# Mutations in a minibinder against an HNH nuclease domain-containing protein

Target, an HNH nuclease domain-containing protein: MNSVEIWKDIEGYEGIYQVSELGRVRSLDREDAQGRRRKGRVLAGRDDGHGYHTVALYRYGNAKNWLIHRLVAKAFLDNPSNLPEVNHKDENKANNAVSNLEWCTAFYNNTYNGRHKRAGKRIAKALGRPIYVVSGSGHRYYFESAKKAAEILELKRQGVSKCFRGECKQHHGFTFEWAV

Starting binder: ETEEEREERYRREDMARFKRIAKRLGAYMKEQGASPEVMAKFDALVKEYVAAGVEGNIDEIINIFLAQVAAIQ

Structure prediction before any mutation:
């Protein structure tokens, strides 16, 4: 972990959990209810089934799931107007760096960059065509079909299809291009 | 389930997922005609990841891994 990453306490979890400006969440070294020391760690988290990253945070013996992009925004971005939602500026839900986030209204979020119109667009295409799976760094890896790529990389075929239909910006951090 | 137990379960799940993906990708590379030199570099890379363990978000780790595999071809 680079030493220049900035971390802040998560509201309601001060001294227990922190969130970074890059969208990481960590538990801190602490004592449990039995007085035993517990070593902190960066939490792995999970996808909520819709591309949003979540973490489970524990306090008073209870776990609660939290959306990471909201934790980042609450920690690092002022919200004097108490706006209800957080938008990903590059439309990549995996990119939870604070520089990519903004507080917004539901209307703004729904209509951002024409996304509401793109979400209705249909790409009636078989998943048997060759594709490139494109990493976040822009490296492209050829697969003979979206079906094969999904099998090898443990992606959901519907997630890949949604990306081609313009309904999602990315799936598991990848973007997708037709190879032919 | 405690936080520690949950995170340990996640780590095991994520490592198993990485290993499955690496195995499938290696087989696919051979099927596509990857040279023994390329396969040796791939195998070394896989060993590096397994030895380092899975810390943090597995999607980011797999993303970086695939980019590195693409670069050795």
């Amino acid at each position: 972990m680079n030493s220049v990453e900035i971390w802040k306490d998560i509201e309601g979890y001060e001294g227990i959990y922190q969130v970074s400006e890059l969208g990481r969440v960590r538990s801190l070294d602490r004592e449990d209810a039995q007085g035993r020391r517990r070593k902190g760690r960066v939490l792995a988290g999970r996808d909520d089934g819709h591309g949003y990253h979540t973490v489970a945070l524990y306090r008073y013996g209870n776990a609660k799931n939290w959306l990471i992009h909201r934790l980042v925004a609450k920690a690092f971005l002022d919200n004097p107007s108490n706006l209800p939602e957080v938008n990903h500026k590059d439309e990549n839900k995996a990119n939870n760096a604070v520089s990519n986030l903004e507080w917004c209204t539901a209307f703004y979020n729904n209509t951002y960059n024409g996304r509401h119109k793109r979400a209705g667009k249909r790409i009636a295409k078989a998943l048997g065509r060759p594709i490139y799976v494109v990493s976040g760094s822009g490296h492209r890896y050829y697969f003979e079909s979206a079906k094969k790529a999904a099998e090898i990389l443990e992606l959901k075929r519907q997630g890949v299809s949604k990306c081609f239909r313009g309904e999602c910006k990315q799936h598991h951090g990848f973007t997708f291009e037709w190879a032919v | 389930e405690t936080e520690e137990e949950r995170e340990e379960r996640y780590r095991r799940e994520d490592m198993a997922r990485f290993k499955r993906i690496a195995k499938r990708l290696g087989a696919y590379m051979k099927e596509q005609g990857a040279s023994p030199e390329v396969m040796a570099k791939f195998d070394a890379l896989v060993k590096e990841y397994v030895a380092a363990g899975v810390e943090g978000n597995i999607d980011e780790i797999i993303n970086i891994f695939l980019a590195q595999v693409a670069a050795i071809q």

All structures and binding effects described here are inferred by computation, not observed in experiments.

## Helix 3 and its neighbors on helix 1

I64→E versus the starting design gives a predicted binding advantage to the variant. Position 64, on binder helix 3, makes no lasting contact with the target as either isoleucine or glutamate. Elsewhere, binder E3 loses its packing on target Y17 and its hydrogen bonds to Y17 and S27. These changes do not explain the gain. The variant becomes the incumbent, the best design so far and the basis for the next mutations.

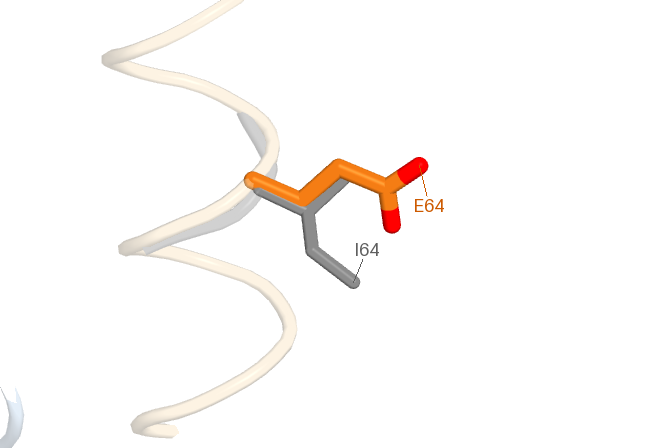
Close-up of I64→E, with the old side chain gray and the new one orange; target residues, blue in these views, are too distant to be drawn here. Only one of the repeated predictions is pictured each time, with dashes for its possible hydrogen bonds; the text counts only contacts that most of the models share.

L25→P/A67→L/A70→V is likely a major setback. In the incumbent, L25 on helix 1 lies against a hydrophobic patch formed by target Y141, F143 and I152. On helix 3, A67 rests on target H139, and A70 only grazes the H139–Y141 strand. The variant cannot be placed reliably on the target. Proline may disrupt helix 1, and the larger replacements for alanine may crowd the strand, but these effects cannot be separated.

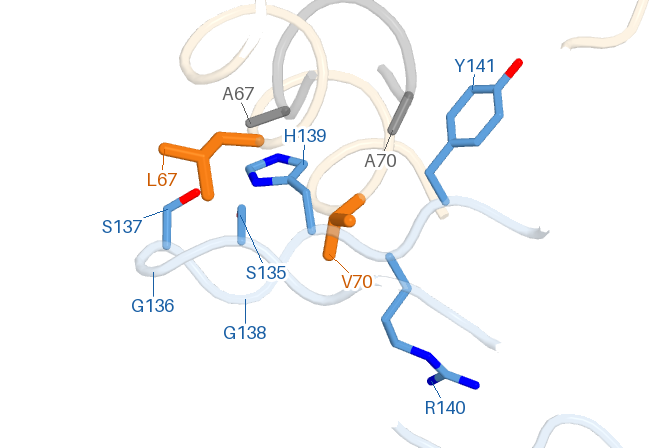
A67→L and A70→V, with the variant laid onto the earlier design's pose, beside target residues S135 through Y141.

L25→Q/L66→I/A67→G is probably a neutral change for binding. Binder Q25 still packs on target Y141 and adds a hydrogen bond to it, but gives up F143 and I152. At position 66, leucine contacts target V133, Y141 and F174, whereas isoleucine contacts L153 and F174. G67 retains only a glancing contact with target S135 and H139, while binder A70 settles against Y141. Gains and losses may offset each other, and the incumbent stays.

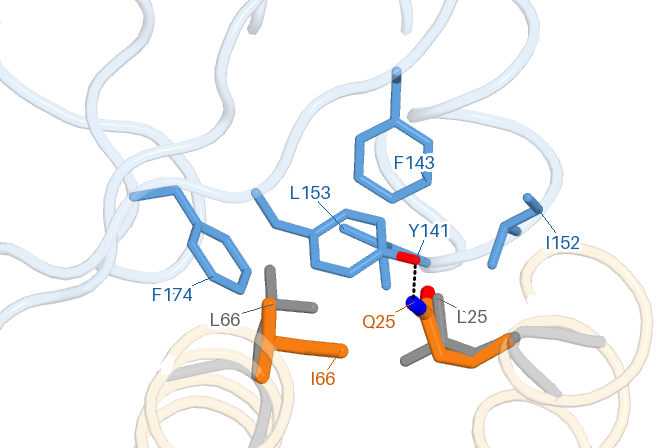
L25→Q and L66→I, with the old binder laid onto the new pose, among target Y141, F143, I152, L153 and F174.

When N63→T is introduced into the incumbent, predicted binding is left essentially unchanged. N63, on binder helix 3, packs on target S135 and F174 and hydrogen-bonds to the backbone of loop residues G136 and G173. Threonine lacks those bonds but packs on G173 and F174, and binder I62 also comes to lie against F174. The new packing may compensate for the lost polar contacts. The mutation is not kept.

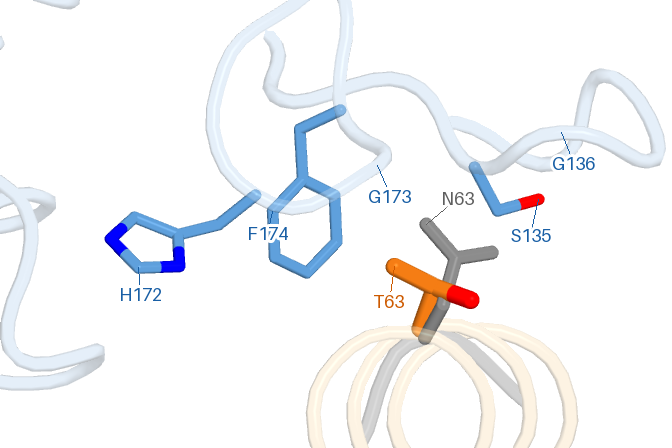
N63→T beside target S135, G136, H172, G173 and F174.

## The E154 edge and the aromatic patch

In this binder, R17→L/A70→F is predicted to reduce binding sharply. R17 on helix 1 forms a salt bridge with target E154, against which leucine can only pack. Binder F70 leans on target H139, where alanine scarcely reached. Binder R24 loses its packing on E154, and binder N63 loses its contact with S135 and its hydrogen bond to G173. Binder E3 regains target Y17 and forms a salt bridge with R30, without rescuing the variant. The bulky ring may shift helix 3, although neither mutation is tested alone.

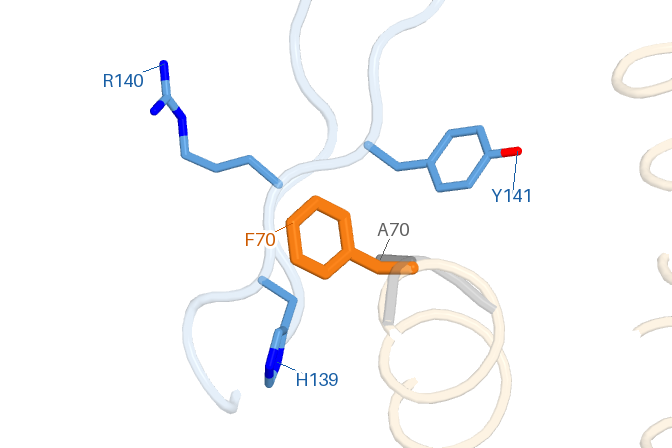
A70→F, with the old binder laid onto the new pose, next to target H139, R140 and Y141.

Set against the incumbent, R17→K/L66→I has the predicted advantage. Binder K17 keeps the positive charge but packs on target E154 without the salt bridge, so that bridge appears dispensable. Binder I66 again exchanges target V133 and Y141 for L153 while holding F174. Its branched side chain may suit this hydrophobic surface, but it previously appeared in a neutral combination, and the credit cannot be assigned to either mutation. Both are carried forward.

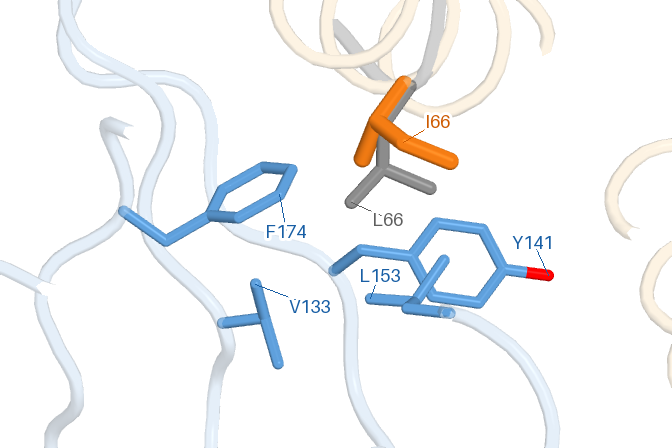
L66→I among target V133, Y141, L153 and F174.

R24→V/L25→F/Y28→F is likely a severe setback for binding. All three positions lie on the contact face of helix 1. Binder R24 packs on target I152 and E154 and pairs with the charge of E154, while L25 covers the hydrophobic patch. Binder Y28 packs on target F143, K148 and I152 and hydrogen-bonds to the E144 backbone. No dependable bound structure emerges for the variant. Valine removes a charge and F28 lacks the tyrosine hydroxyl, while F25 adds bulk between them; any of these could contribute.

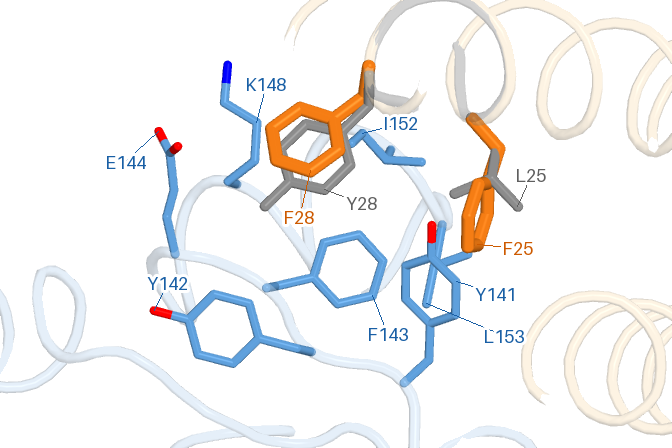
Y28→F and L25→F, with the variant laid onto the earlier design's pose, facing target Y141 through E144, K148, I152 and L153.

## The glycine loops and the target helix

N63→D probably makes a much worse binder. Aspartate preserves the packing on target S135 and F174 and the hydrogen bond to the G136 backbone, but loses the bond to G173. That loss alone is an unlikely explanation, because threonine also lacks the bond and is tolerated. Aspartate is nearly the same shape as asparagine, but it is negatively charged and its side chain cannot donate a hydrogen bond. The likelier cost is a partly buried charge near the backbone carbonyls of the target loops.

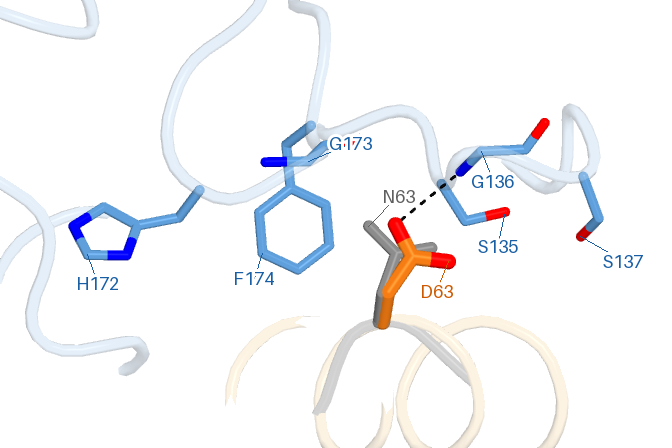
N63→D beside target S135, G136, S137, H172, G173 and F174.

With I21→W/Q32→K introduced into the incumbent, predicted binding is greatly weakened. Binder I21 rests on L153 of the target helix, whereas Q32, farther along helix 1, only brushes target E144. The variant's position on the target is uncertain, so no new contacts can be assigned. Tryptophan may be too large for the space that isoleucine fills, though a contribution from lysine cannot be excluded.

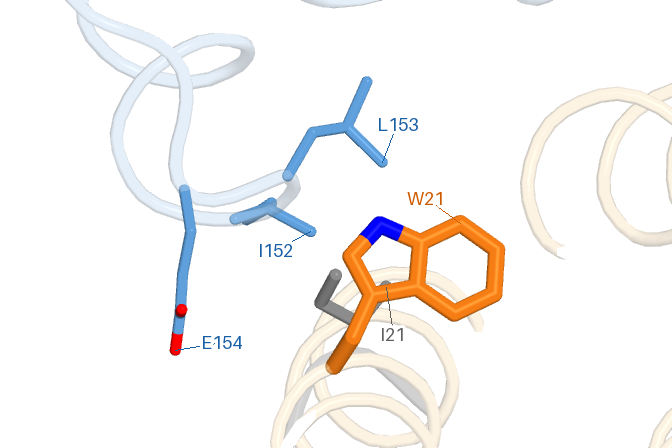
I21→W next to target I152, L153 and E154.

## The periphery and the H139 rim

In this binder, Y10→I/V50→K/Q68→E is expected to boost binding. The positions lie on helices 1, 2 and 3, respectively, and none holds a persistent target contact before or after mutation. Binder Y10 packed on target A44, G45 and R46 in the starting design, but those contacts are already absent in the incumbent. An effect on the binder's own fold or surface charge is possible, but the interface offers no explanation. All three mutations join the incumbent.

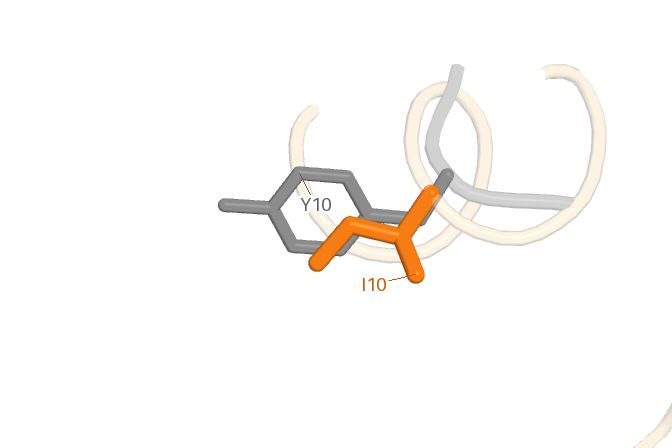
Y10→I, with no target residue near enough to be drawn.

E31→K/V54→G/A71→E versus the incumbent is a predicted tie. Binder positions 31, on helix 1, and 54, in a loop, remain clear of the target. Near the end of helix 3, E71 reaches target H139, which alanine did not, and both packs on it and hydrogen-bonds to it. The added contact brings no net gain in this combination, which is not retained.

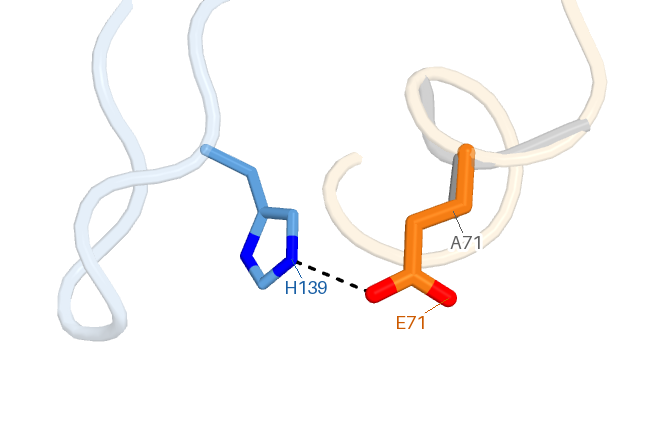
A71→E and target H139.

V54→G/A71→E is likely a wash. Binder E71 makes the same contacts with target H139, and G54 again makes none. With E31 unchanged, this variant suggests that the charge reversal there was not masking a benefit. A hydrogen bond at the rim may gain little because water can satisfy the same groups. The incumbent is unchanged.

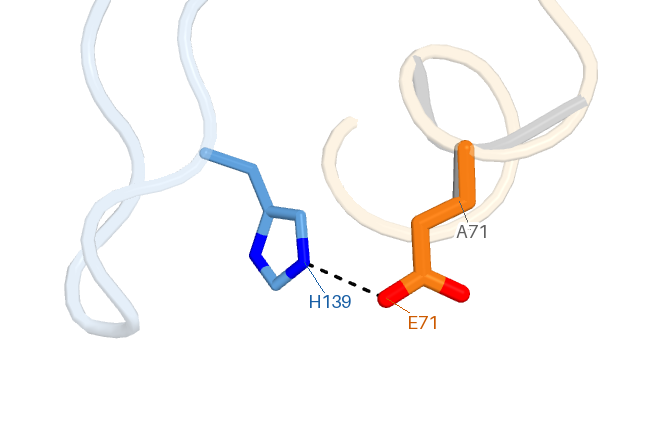
A71→E in the double mutant, beside target H139.

T2→S/K41→R/E60→L is probably neutral for binding. These binder residues lie in the N-terminal loop, helix 2 and helix 3, and neither the old nor the new side chains steadily engage the target. The first two mutations are conservative, and the leucine adds hydrophobic surface that finds no partner on the target. None is carried forward.

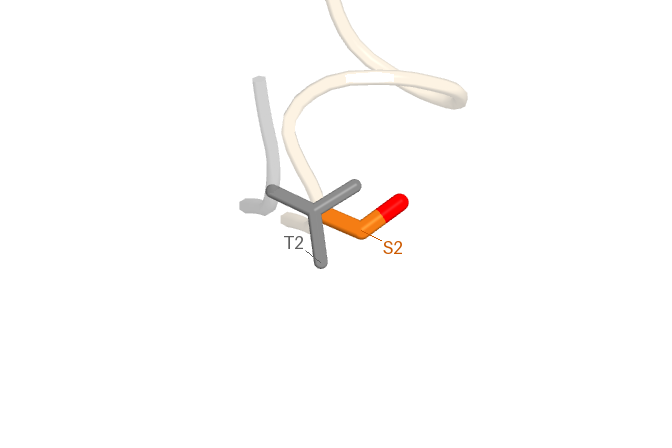
T2→S, with no target residue close enough to appear.

## The contact faces of helices 1 and 3

When Q32→D/A67→V/A70→L is introduced, modelled binding falls steeply. Binder D32 loses the faint contact with target E144, V67 packs on H139 as alanine did, and L70 packs on Y141. Binder I66 also gains Y141, while the hydrogen bond from binder N63 moves from the backbone of target G173 to that of H172. Extra packing therefore does not guarantee a better prediction. As with the earlier enlargements at position 70, added bulk may displace helix 3 from the strand, but the accompanying mutations leave this unproven.

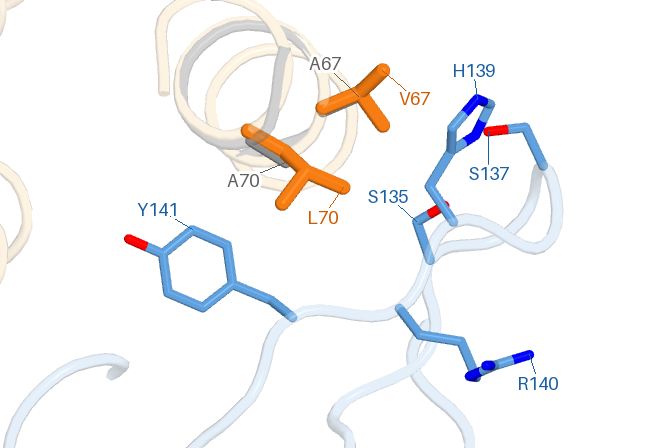
A67→V and A70→L, with the old binder laid onto the new pose, beside target S135, S137, H139, R140 and Y141.

In this binder, R24→F/Y28→E/N63→R is predicted to reduce binding drastically. The variant yields no trustworthy docked arrangement. Binder F24 cannot form the salt bridge with target E154, and E28 replaces the ring that lay on F143, K148 and I152 with a charged group. R63 puts a long, charged side chain where asparagine fitted against the target loops. Each is a plausible liability, and their shares are unknown.

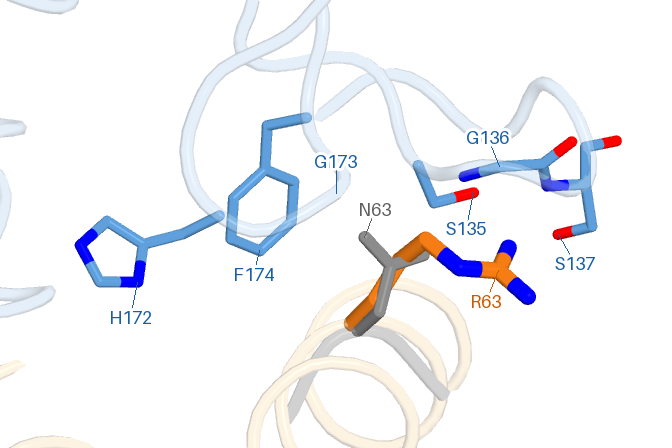
N63→R, with the variant laid onto the earlier design's pose, beside target S135, G136, S137, H172, G173 and F174.

I21→W/Q32→H/V69→P versus the incumbent gives a large predicted advantage to the incumbent. The mutations alter the binder's packing on target L153 at position 21, its slight contact with E144 at position 32, and its packing on Y141 at position 69. The complex cannot be modelled with confidence. This repeats the result of the other W21 variant, consistent with crowding, but proline could independently distort the end of helix 3.

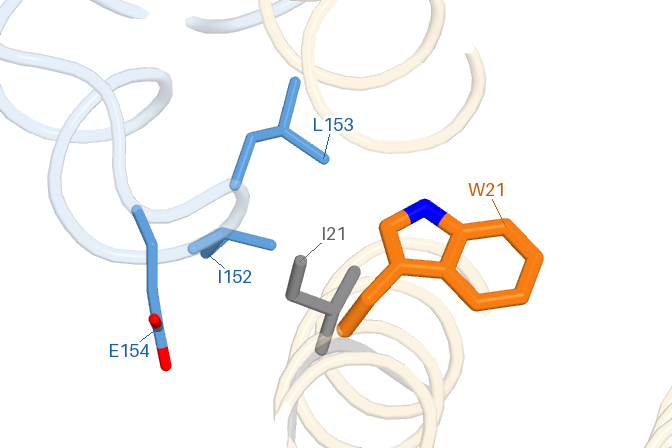
I21→W, with the variant laid onto the earlier design's pose, near target I152, L153 and E154.

## The resulting interface

The best design carries Y10→I/R17→K/V50→K/I64→E/L66→I/Q68→E. It is predicted to bind far better than the starting design, and its interface is modelled with confidence.

Final binder: ETEEEREERIRREDMAKFKRIAKRLGAYMKEQGASPEVMAKFDALVKEYKAAGVEGNIDEIINEFIAEVAAIQ

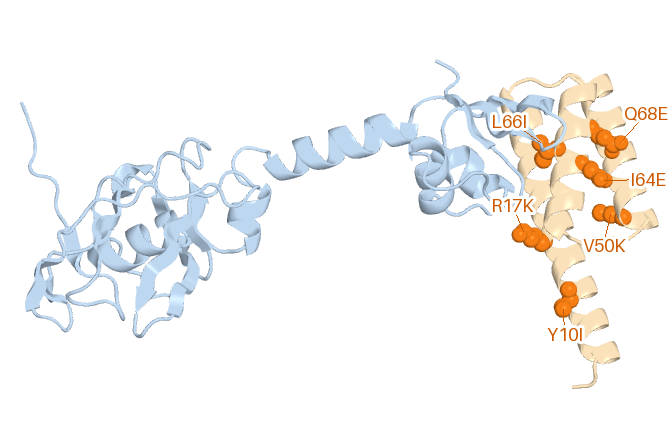
The whole final complex, with the target pale blue, the binder pale orange, and side chains that differ from the start shown as orange spheres.

The predictions favor a binder that covers target Y141, F143, I152, L153 and F174 with medium-sized aliphatic side chains, here I21, L25, I66 and V69. Binder Y28 extends this surface with an aromatic ring and a hydrogen bond to the target E144 backbone. Around target E154, the favored design has positive residues: R20 and R24 form salt bridges, while K17 only packs.

At the target's G136 and G173 loops, the predictions favor a small, uncharged polar residue at binder position 63, either asparagine or threonine, with binder D59 hydrogen-bonding to target H172 nearby. Small residues at binder positions 67 and 70 appear to suit the H139–Y141 strand. Positions away from the interface can also improve the prediction, for reasons the contacts do not reveal.

The clearest thing to avoid is aspartate at binder position 63. Tryptophan at 21, larger residues at 67 and 70, prolines in the contact helices and joint replacement of R24 and Y28 are also disfavored, although that evidence comes only from combined mutations.